Mutating a minibinder against a transposase

Our target is an IS200/IS605 family transposase from Actinomycetes.

Target sequence: MDQETVVRPEKPPVWRCEAELVFVTKVHGVVFTEAVRTDCERIVRDVCDDFHVKLVTFTSGDDHVALRVSYPPTVQVSKLVNSLKGVSSRHLRRLHPELLEPFLWEGRLWSRSYFCGTVGPGDLDREIAAYLDSQHRSGSRLSALDDSMTAPARKVGP

Starting binder: SREERMAEVLEEILRGFMKLVTDYVENGKNKAELELIMAVARQANKADHGDEGELQPLLEKFEEVIREFKKNGFDPEALAVIESLEQLLRDFMQ

A model of the two together, with the target as the first chain:
Amino acid sequence: MDQETVVRPEKPPVWRCEAELVFVTKVHGVVFTEAVRTDCERIVRDVCDDFHVKLVTFTSGDDHVALRVSYPPTVQVSKLVNSLKGVSSRHLRRLHPELLEPFLWEGRLWSRSYFCGTVGPGDLDREIAAYLDSQHRSGSRLSALDDSMTAPARKVGP
Amino acid sequence: SREERMAEVLEEILRGFMKLVTDYVENGKNKAELELIMAVARQANKADHGDEGELQPLLEKFEEVIREFKKNGFDPEALAVIESLEQLLRDFMQ
Repeated sequence: MDQETVVRPEKPPVWRCEAELVFVTKVHGVVFTEAVRTDCERIVRDVCDDFHVKLVTFTSGDDHVALRVSYPPTVQVSKLVNSLKGVSSRHLRRLHPELLEPFLWEGRLWSRSYFCGTVGPGDLDREIAAYLDSQHRSGSRLSALDDSMTAPARKVGP
Repeated sequence: SREERMAEVLEEILRGFMKLVTDYVENGKNKAELELIMAVARQANKADHGDEGELQPLLEKFEEVIREFKKNGFDPEALAVIESLEQLLRDFMQ
């Protein structure tokens, strides 16, 4: 006799999906001046907002950007990356034509590759460094940056 | 290796041009000078994506632009930067 169906409000799904995304420029050692980086962050944040993705952090080196994103499970990361690259390339080239045009390759700002690593157990920093090295960024950039980064990190005091 | 040294030289040249182009754009400097600087930068970028056969065309572009700077009495500080970048290339090509 107990056939009454209890209708309860649907609870929203609970998720925690975070990833680090790293894009490198097609041309080595070039592009992310202060002005370009500032515009890139704004554009990337706008794309993330359109995807209902939270941009948790944005950092850049001279020739790459690293994004920490928090995204719902309905987001296909490859589509997010394609949009981030495509929209940022078009807008940055429009905003900074003279800075970027000589340093494009085949009209492309970004390399076709990217790094995507989920936030979890494991050493994302090491994985990102290995990716950058495989793209020949760490070889030339890390040698110069390693000297710079180790000098301040090594306590140089009296 | 020689290929790694070539890549390092070209990356340093491209960084030099990026700084120079940035200075021109952000400080609103002479557009005719900027176009010459961008022409060498484009050729350097092509060489960075090519093989050693692209270095002679790059050297020729450097020499063309240096002549135009001198001929027109263009900014001597920019000319000095361009000449120093050419010297990096010449030193490698020896």

Every structure and binding outcome here is a computed prediction, with no experimental measurement behind it.

We begin with K31F+D48S, and predicted binding comes out far weaker than for the parent sequence. In the binder's second helix, Lys31 forms a salt bridge with target Glu98, while Asp48 grazes target His28. The variant has no reliable placement. Losing the bridge may matter, but we cannot separate the mutations.

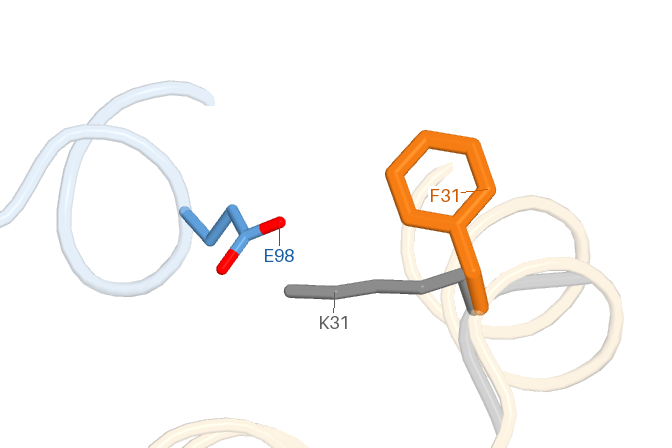
K31F overlaid on the earlier pose near target Glu98, with the old side chain gray, the new one orange and target residues blue. These views use one predicted model apiece and draw its polar contacts as dashes; some don't hold up in repeat predictions, and the text doesn't count them.

The A41Y variant is predicted to show much weaker binding than the parent sequence. Ala41, in the second helix, rests against target Phe103. With tyrosine the binding mode becomes uncertain, perhaps because the ring needs more room than a methyl group.

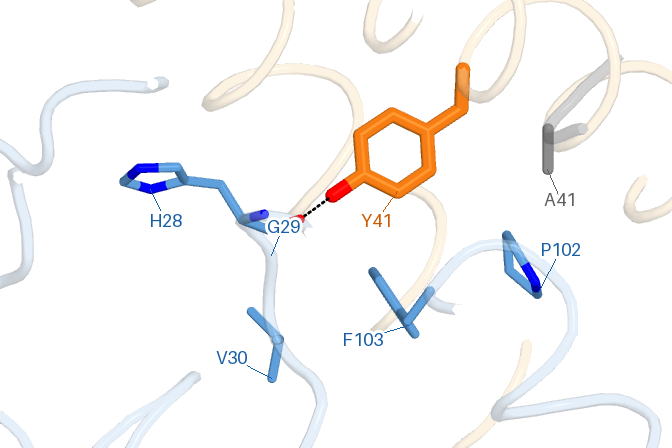
A41Y with target His28, Gly29, Val30, Pro102 and Phe103.

After E26L+L34M, we expect a large loss in affinity. Glu26, in the first helix, has no lasting target contact, and Leu34, in the second, only brushes target Glu98. Such sparse contacts do not explain why the variant finds no convincing fit.

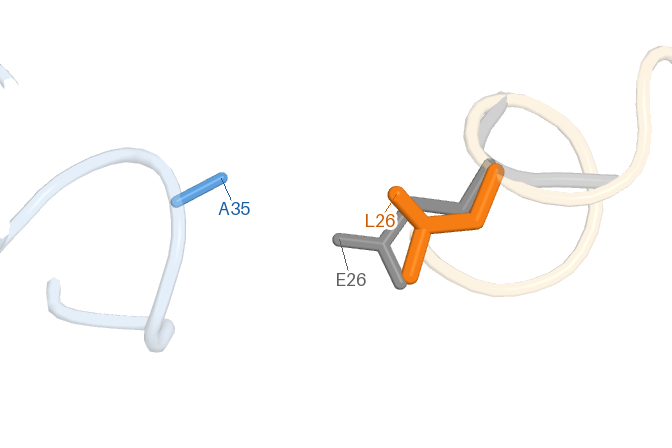
E26L overlaid on the earlier pose near target Ala35.

The M18E+T22I variant's predicted affinity falls sharply, and its placement is uncertain. In the first helix, Met18 lies against target Val30, Val31 and Phe103, and Thr22 against target Leu99. A carboxylate among those nonpolar groups could be costly, though neither mutation is isolated here.

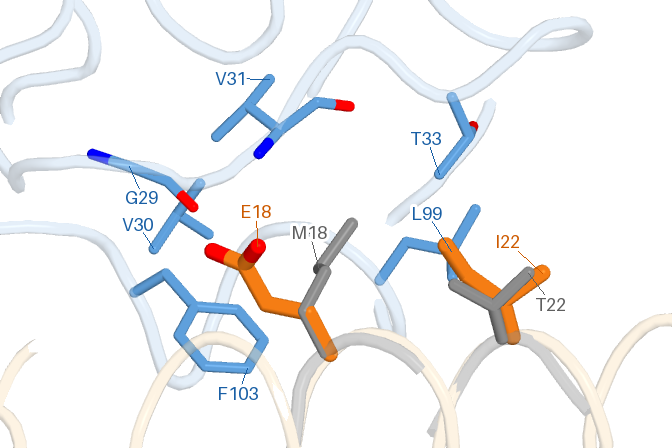
M18E+T22I overlaid on the earlier pose with target Gly29, Val30, Val31, Thr33, Leu99 and Phe103.

The modelled effect of D48Y on binding is positive. Tyrosine, like the aspartate before it, only skims target His28, but the binder shifts and its Met18 loses contact with target Val30. These contacts do not explain the gain. We carry D48Y forward in the parent sequence.

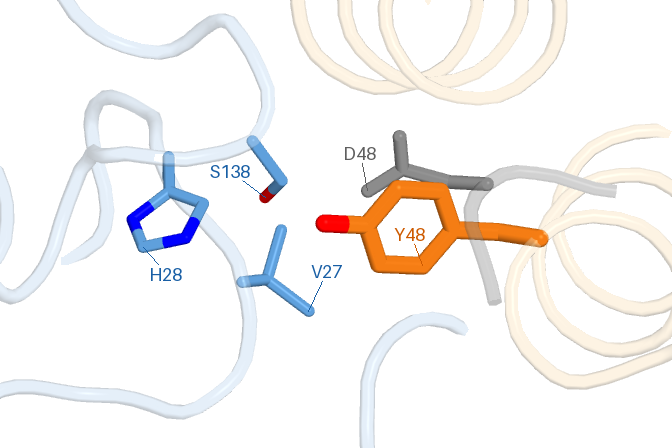
D48Y with target Val27, His28 and Ser138.

F17L is predicted to strongly disfavor binding. Phe17, in the first helix, meets target Phe103, and the leucine variant has no dependable placement. This parent sequence may rely on contact between the aromatic rings.

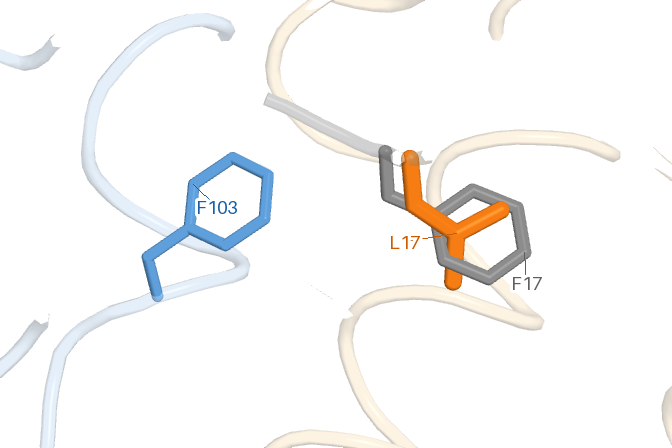
F17L overlaid on the earlier pose beside target Phe103.

With H49D, computed binding comes out far weaker than for the parent sequence. His49, in the second helix, leans on target Trp105. The variant's position is unresolved, plausibly because a short, charged aspartate is a poor partner for the broad indole ring.

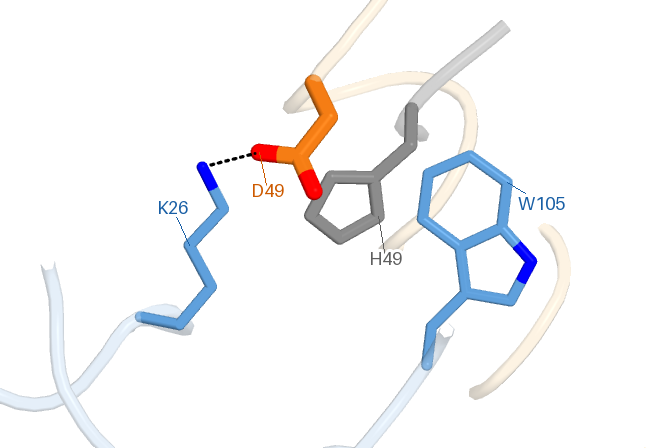
H49D with target Lys26 and Trp105.

The R15F+A41S variant is expected to bind much more weakly, and it has no clear binding mode. Arg15, in the first helix, just reaches target Gly29. Serine puts a hydroxyl where Ala41 meets target Phe103, which may suit that nonpolar spot poorly, but either mutation could be responsible.

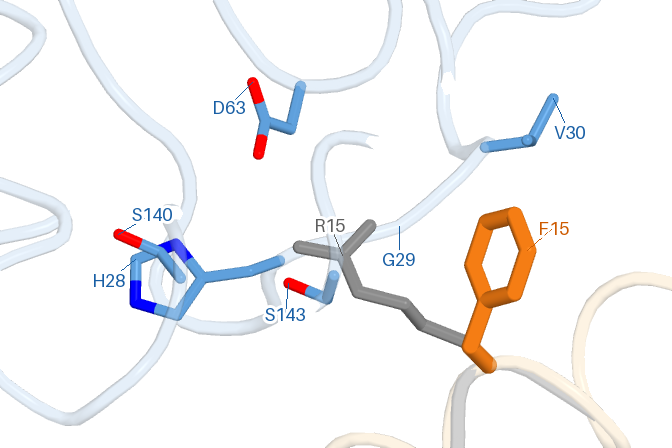
R15F overlaid on the earlier pose with target His28, Gly29, Val30, Asp63, Ser140 and Ser143.

After L34H, we expect a loss in affinity. Leu34 now sits against target Glu98, and histidine keeps that contact. Leucine may better suit the glutamate's carbon chain, but the contacts alone cannot tell us.

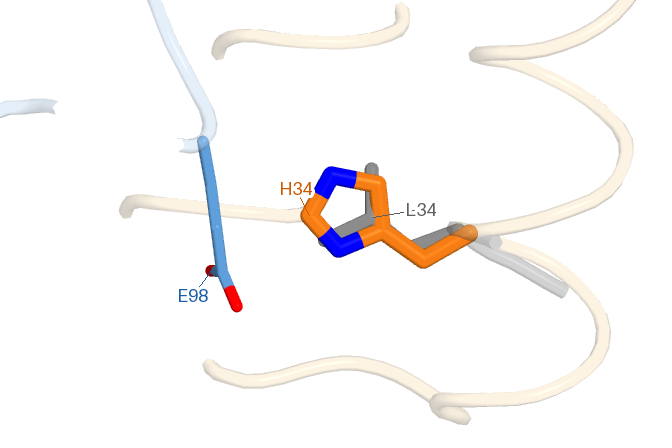
L34H beside target Glu98.

The V21K variant's predicted affinity drops steeply. Val21, in the first helix, nestles against target Leu99 and Phe103. Lysine leaves the complex poorly defined, probably because it brings a long, charged chain into a hydrophobic patch.

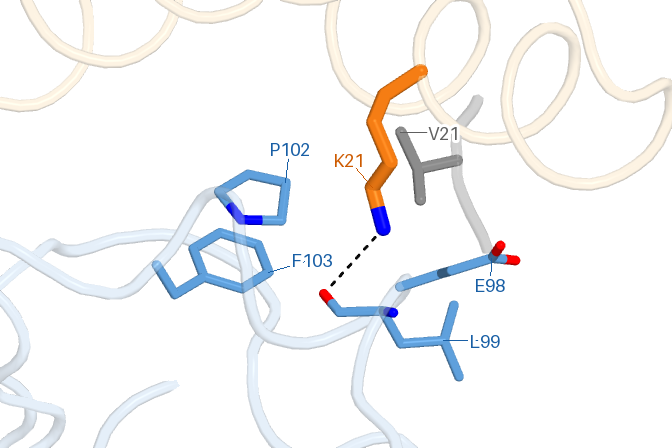
V21K with target Glu98, Leu99, Pro102 and Phe103.

The computed effect of M18R on binding is positive. In the current parent sequence, Met18 touches target Gly29 and Phe103. Arginine keeps both, adds Val27, Val30 and Val31, and hydrogen bonds to the target backbone at His28, Val30 and Leu99. Binder Val21 also reaches target Glu98.

Why might this charge fit? Arginine's carbon chain can cover nonpolar surface while its tip donates hydrogen bonds to backbone carbonyls, which the glutamate we saw earlier cannot do. M18R joins D48Y in the parent sequence.

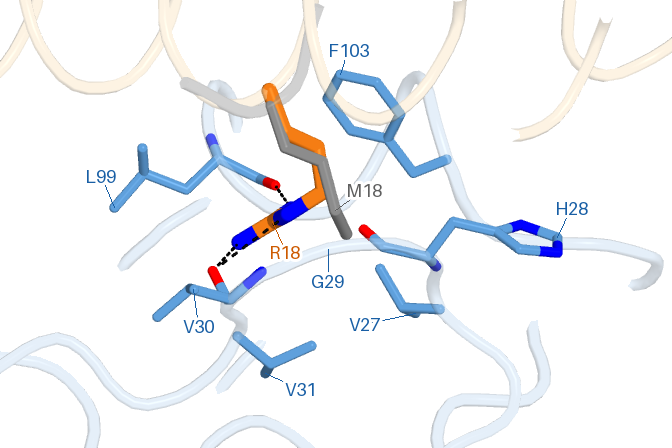
M18R with target Val27, His28, Gly29, Val30, Val31, Leu99 and Phe103.

T22S+M38E is expected to strongly disfavor binding, with no trustworthy placement. Thr22 contacts target Leu99, and Met38, in the second helix, lies across target Glu98 and Pro102. Serine removes a methyl group, while glutamate brings negative charge near target Glu98 and Glu101. Either could hurt.

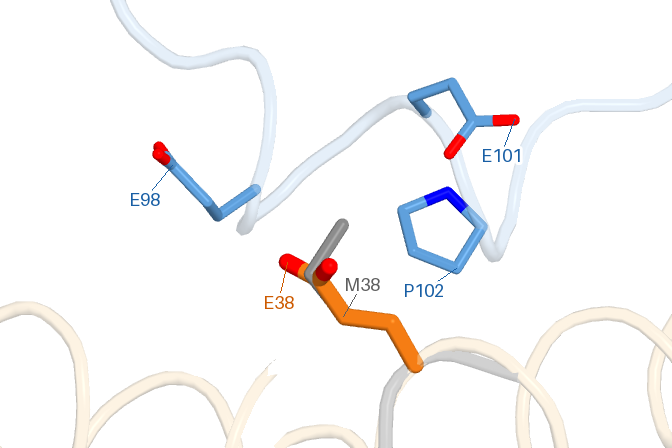
M38E overlaid on the earlier pose with target Glu98, Glu101 and Pro102.

With L14R, predicted binding comes out far weaker than for the parent sequence. Leu14, in the first helix, fits against target His28 and Phe103. The variant has no settled fit, perhaps because arginine here lacks the backbone partners it finds at position 18.

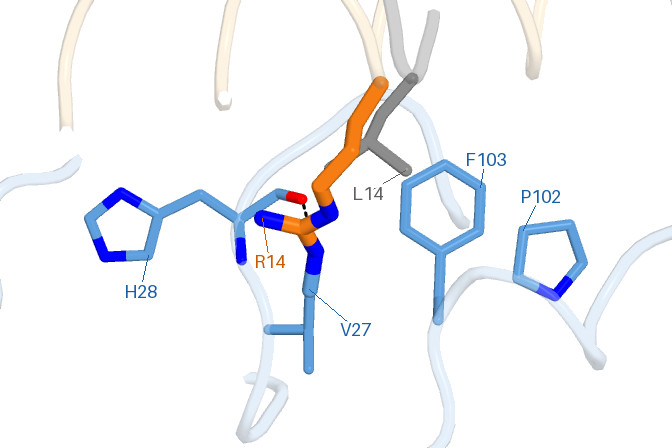
L14R with target Val27, His28, Pro102 and Phe103.

The F17L+T22I variant is predicted to bind more strongly than the parent sequence. Leu17 only grazes target Phe103, where Phe17 made fuller contact. Ile22 keeps threonine's contact with target Leu99 and extends to Thr33. Elsewhere, binder Arg15 gains target His28, and binder Val21 loses target Glu98.

Notice that both mutations appeared earlier in variants predicted to be much weaker. Perhaps Arg18 or the added nonpolar bulk of Ile22 makes the ring at position 17 dispensable, but neither mutation can take the credit alone. Both enter the parent sequence.

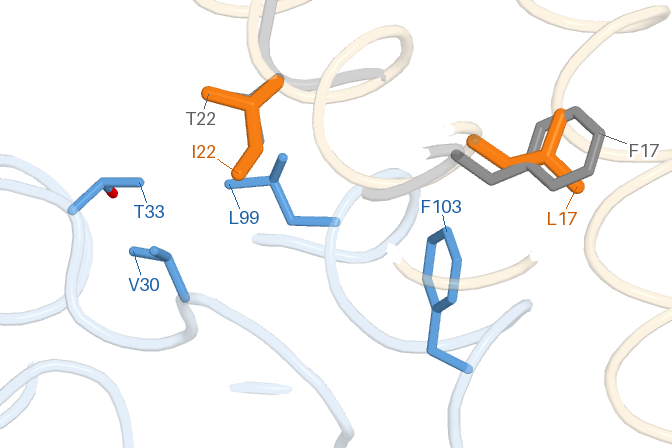
F17L+T22I with target Val30, Thr33, Leu99 and Phe103.

After N45M, we expect a loss in affinity. Asn45, in the second helix, touches target Phe103 and hydrogen bonds to the backbone of target Leu104. Methionine keeps Phe103 and adds Val27 and Trp105, but cannot supply that bond. Binder Glu11 and Arg15 also lose target His28, including Glu11's hydrogen bond. The added surface apparently fails to repay these losses.

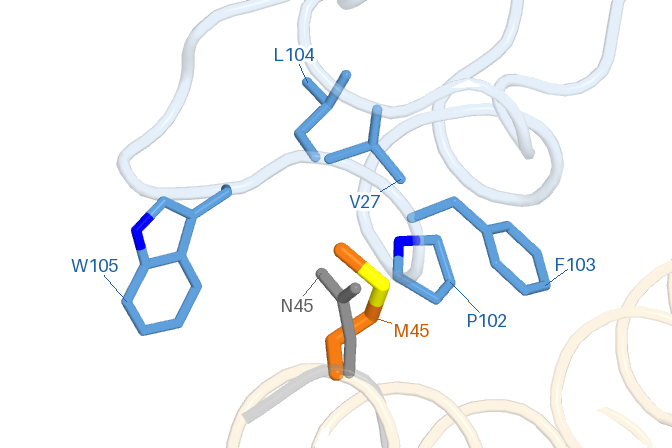
N45M, with the old binder overlaid on the new pose, beside target Val27, Pro102, Phe103, Leu104 and Trp105.

Our best design, then, is F17L+M18R+T22I+D48Y. It has a confidently modelled interface and is predicted to bind far better than the starting binder.

Final binder: SREERMAEVLEEILRGLRKLVIDYVENGKNKAELELIMAVARQANKAYHGDEGELQPLLEKFEEVIREFKKNGFDPEALAVIESLEQLLRDFMQ

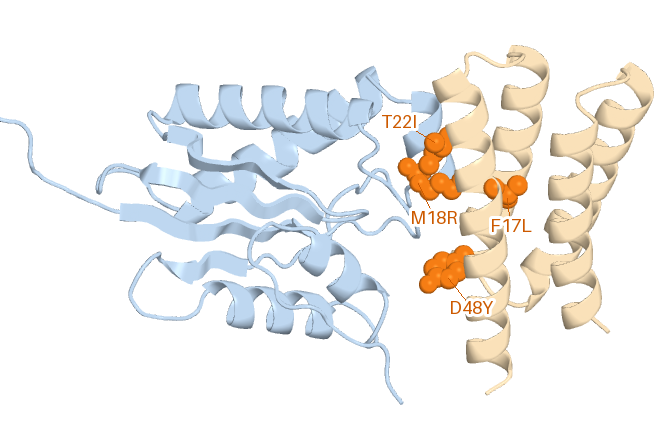
The final complex, with the target pale blue, the binder pale orange and side chains that differ from the start as orange spheres.

So what does this target want? The predictions favor nonpolar side chains around its Leu99, Pro102 and Phe103: binder Leu14, Val21, Ile22, Val25, Met38 and a small Ala41, with Leu34 against target Glu98. They favor hydrogen bond donors facing the target backbone, namely Arg18 at Val30 and Leu99, and Asn45 at Leu104. In the final model, binder Glu11 and Tyr48 also hydrogen bond to target His28, binder Arg42 forms a salt bridge with target Glu101, and binder Lys46 and His49 flank target Trp105.

The predictions argue against arginine at binder position 14, lysine at 21, histidine at 34, a bulky ring at 41, methionine at 45 and aspartate at 49. Acids at 18 and 38 are suspect, though tried only in pairs. And the predictions favor leucine at 17 only in the company of Arg18 and Ile22, so judge each mutation alongside its neighbours.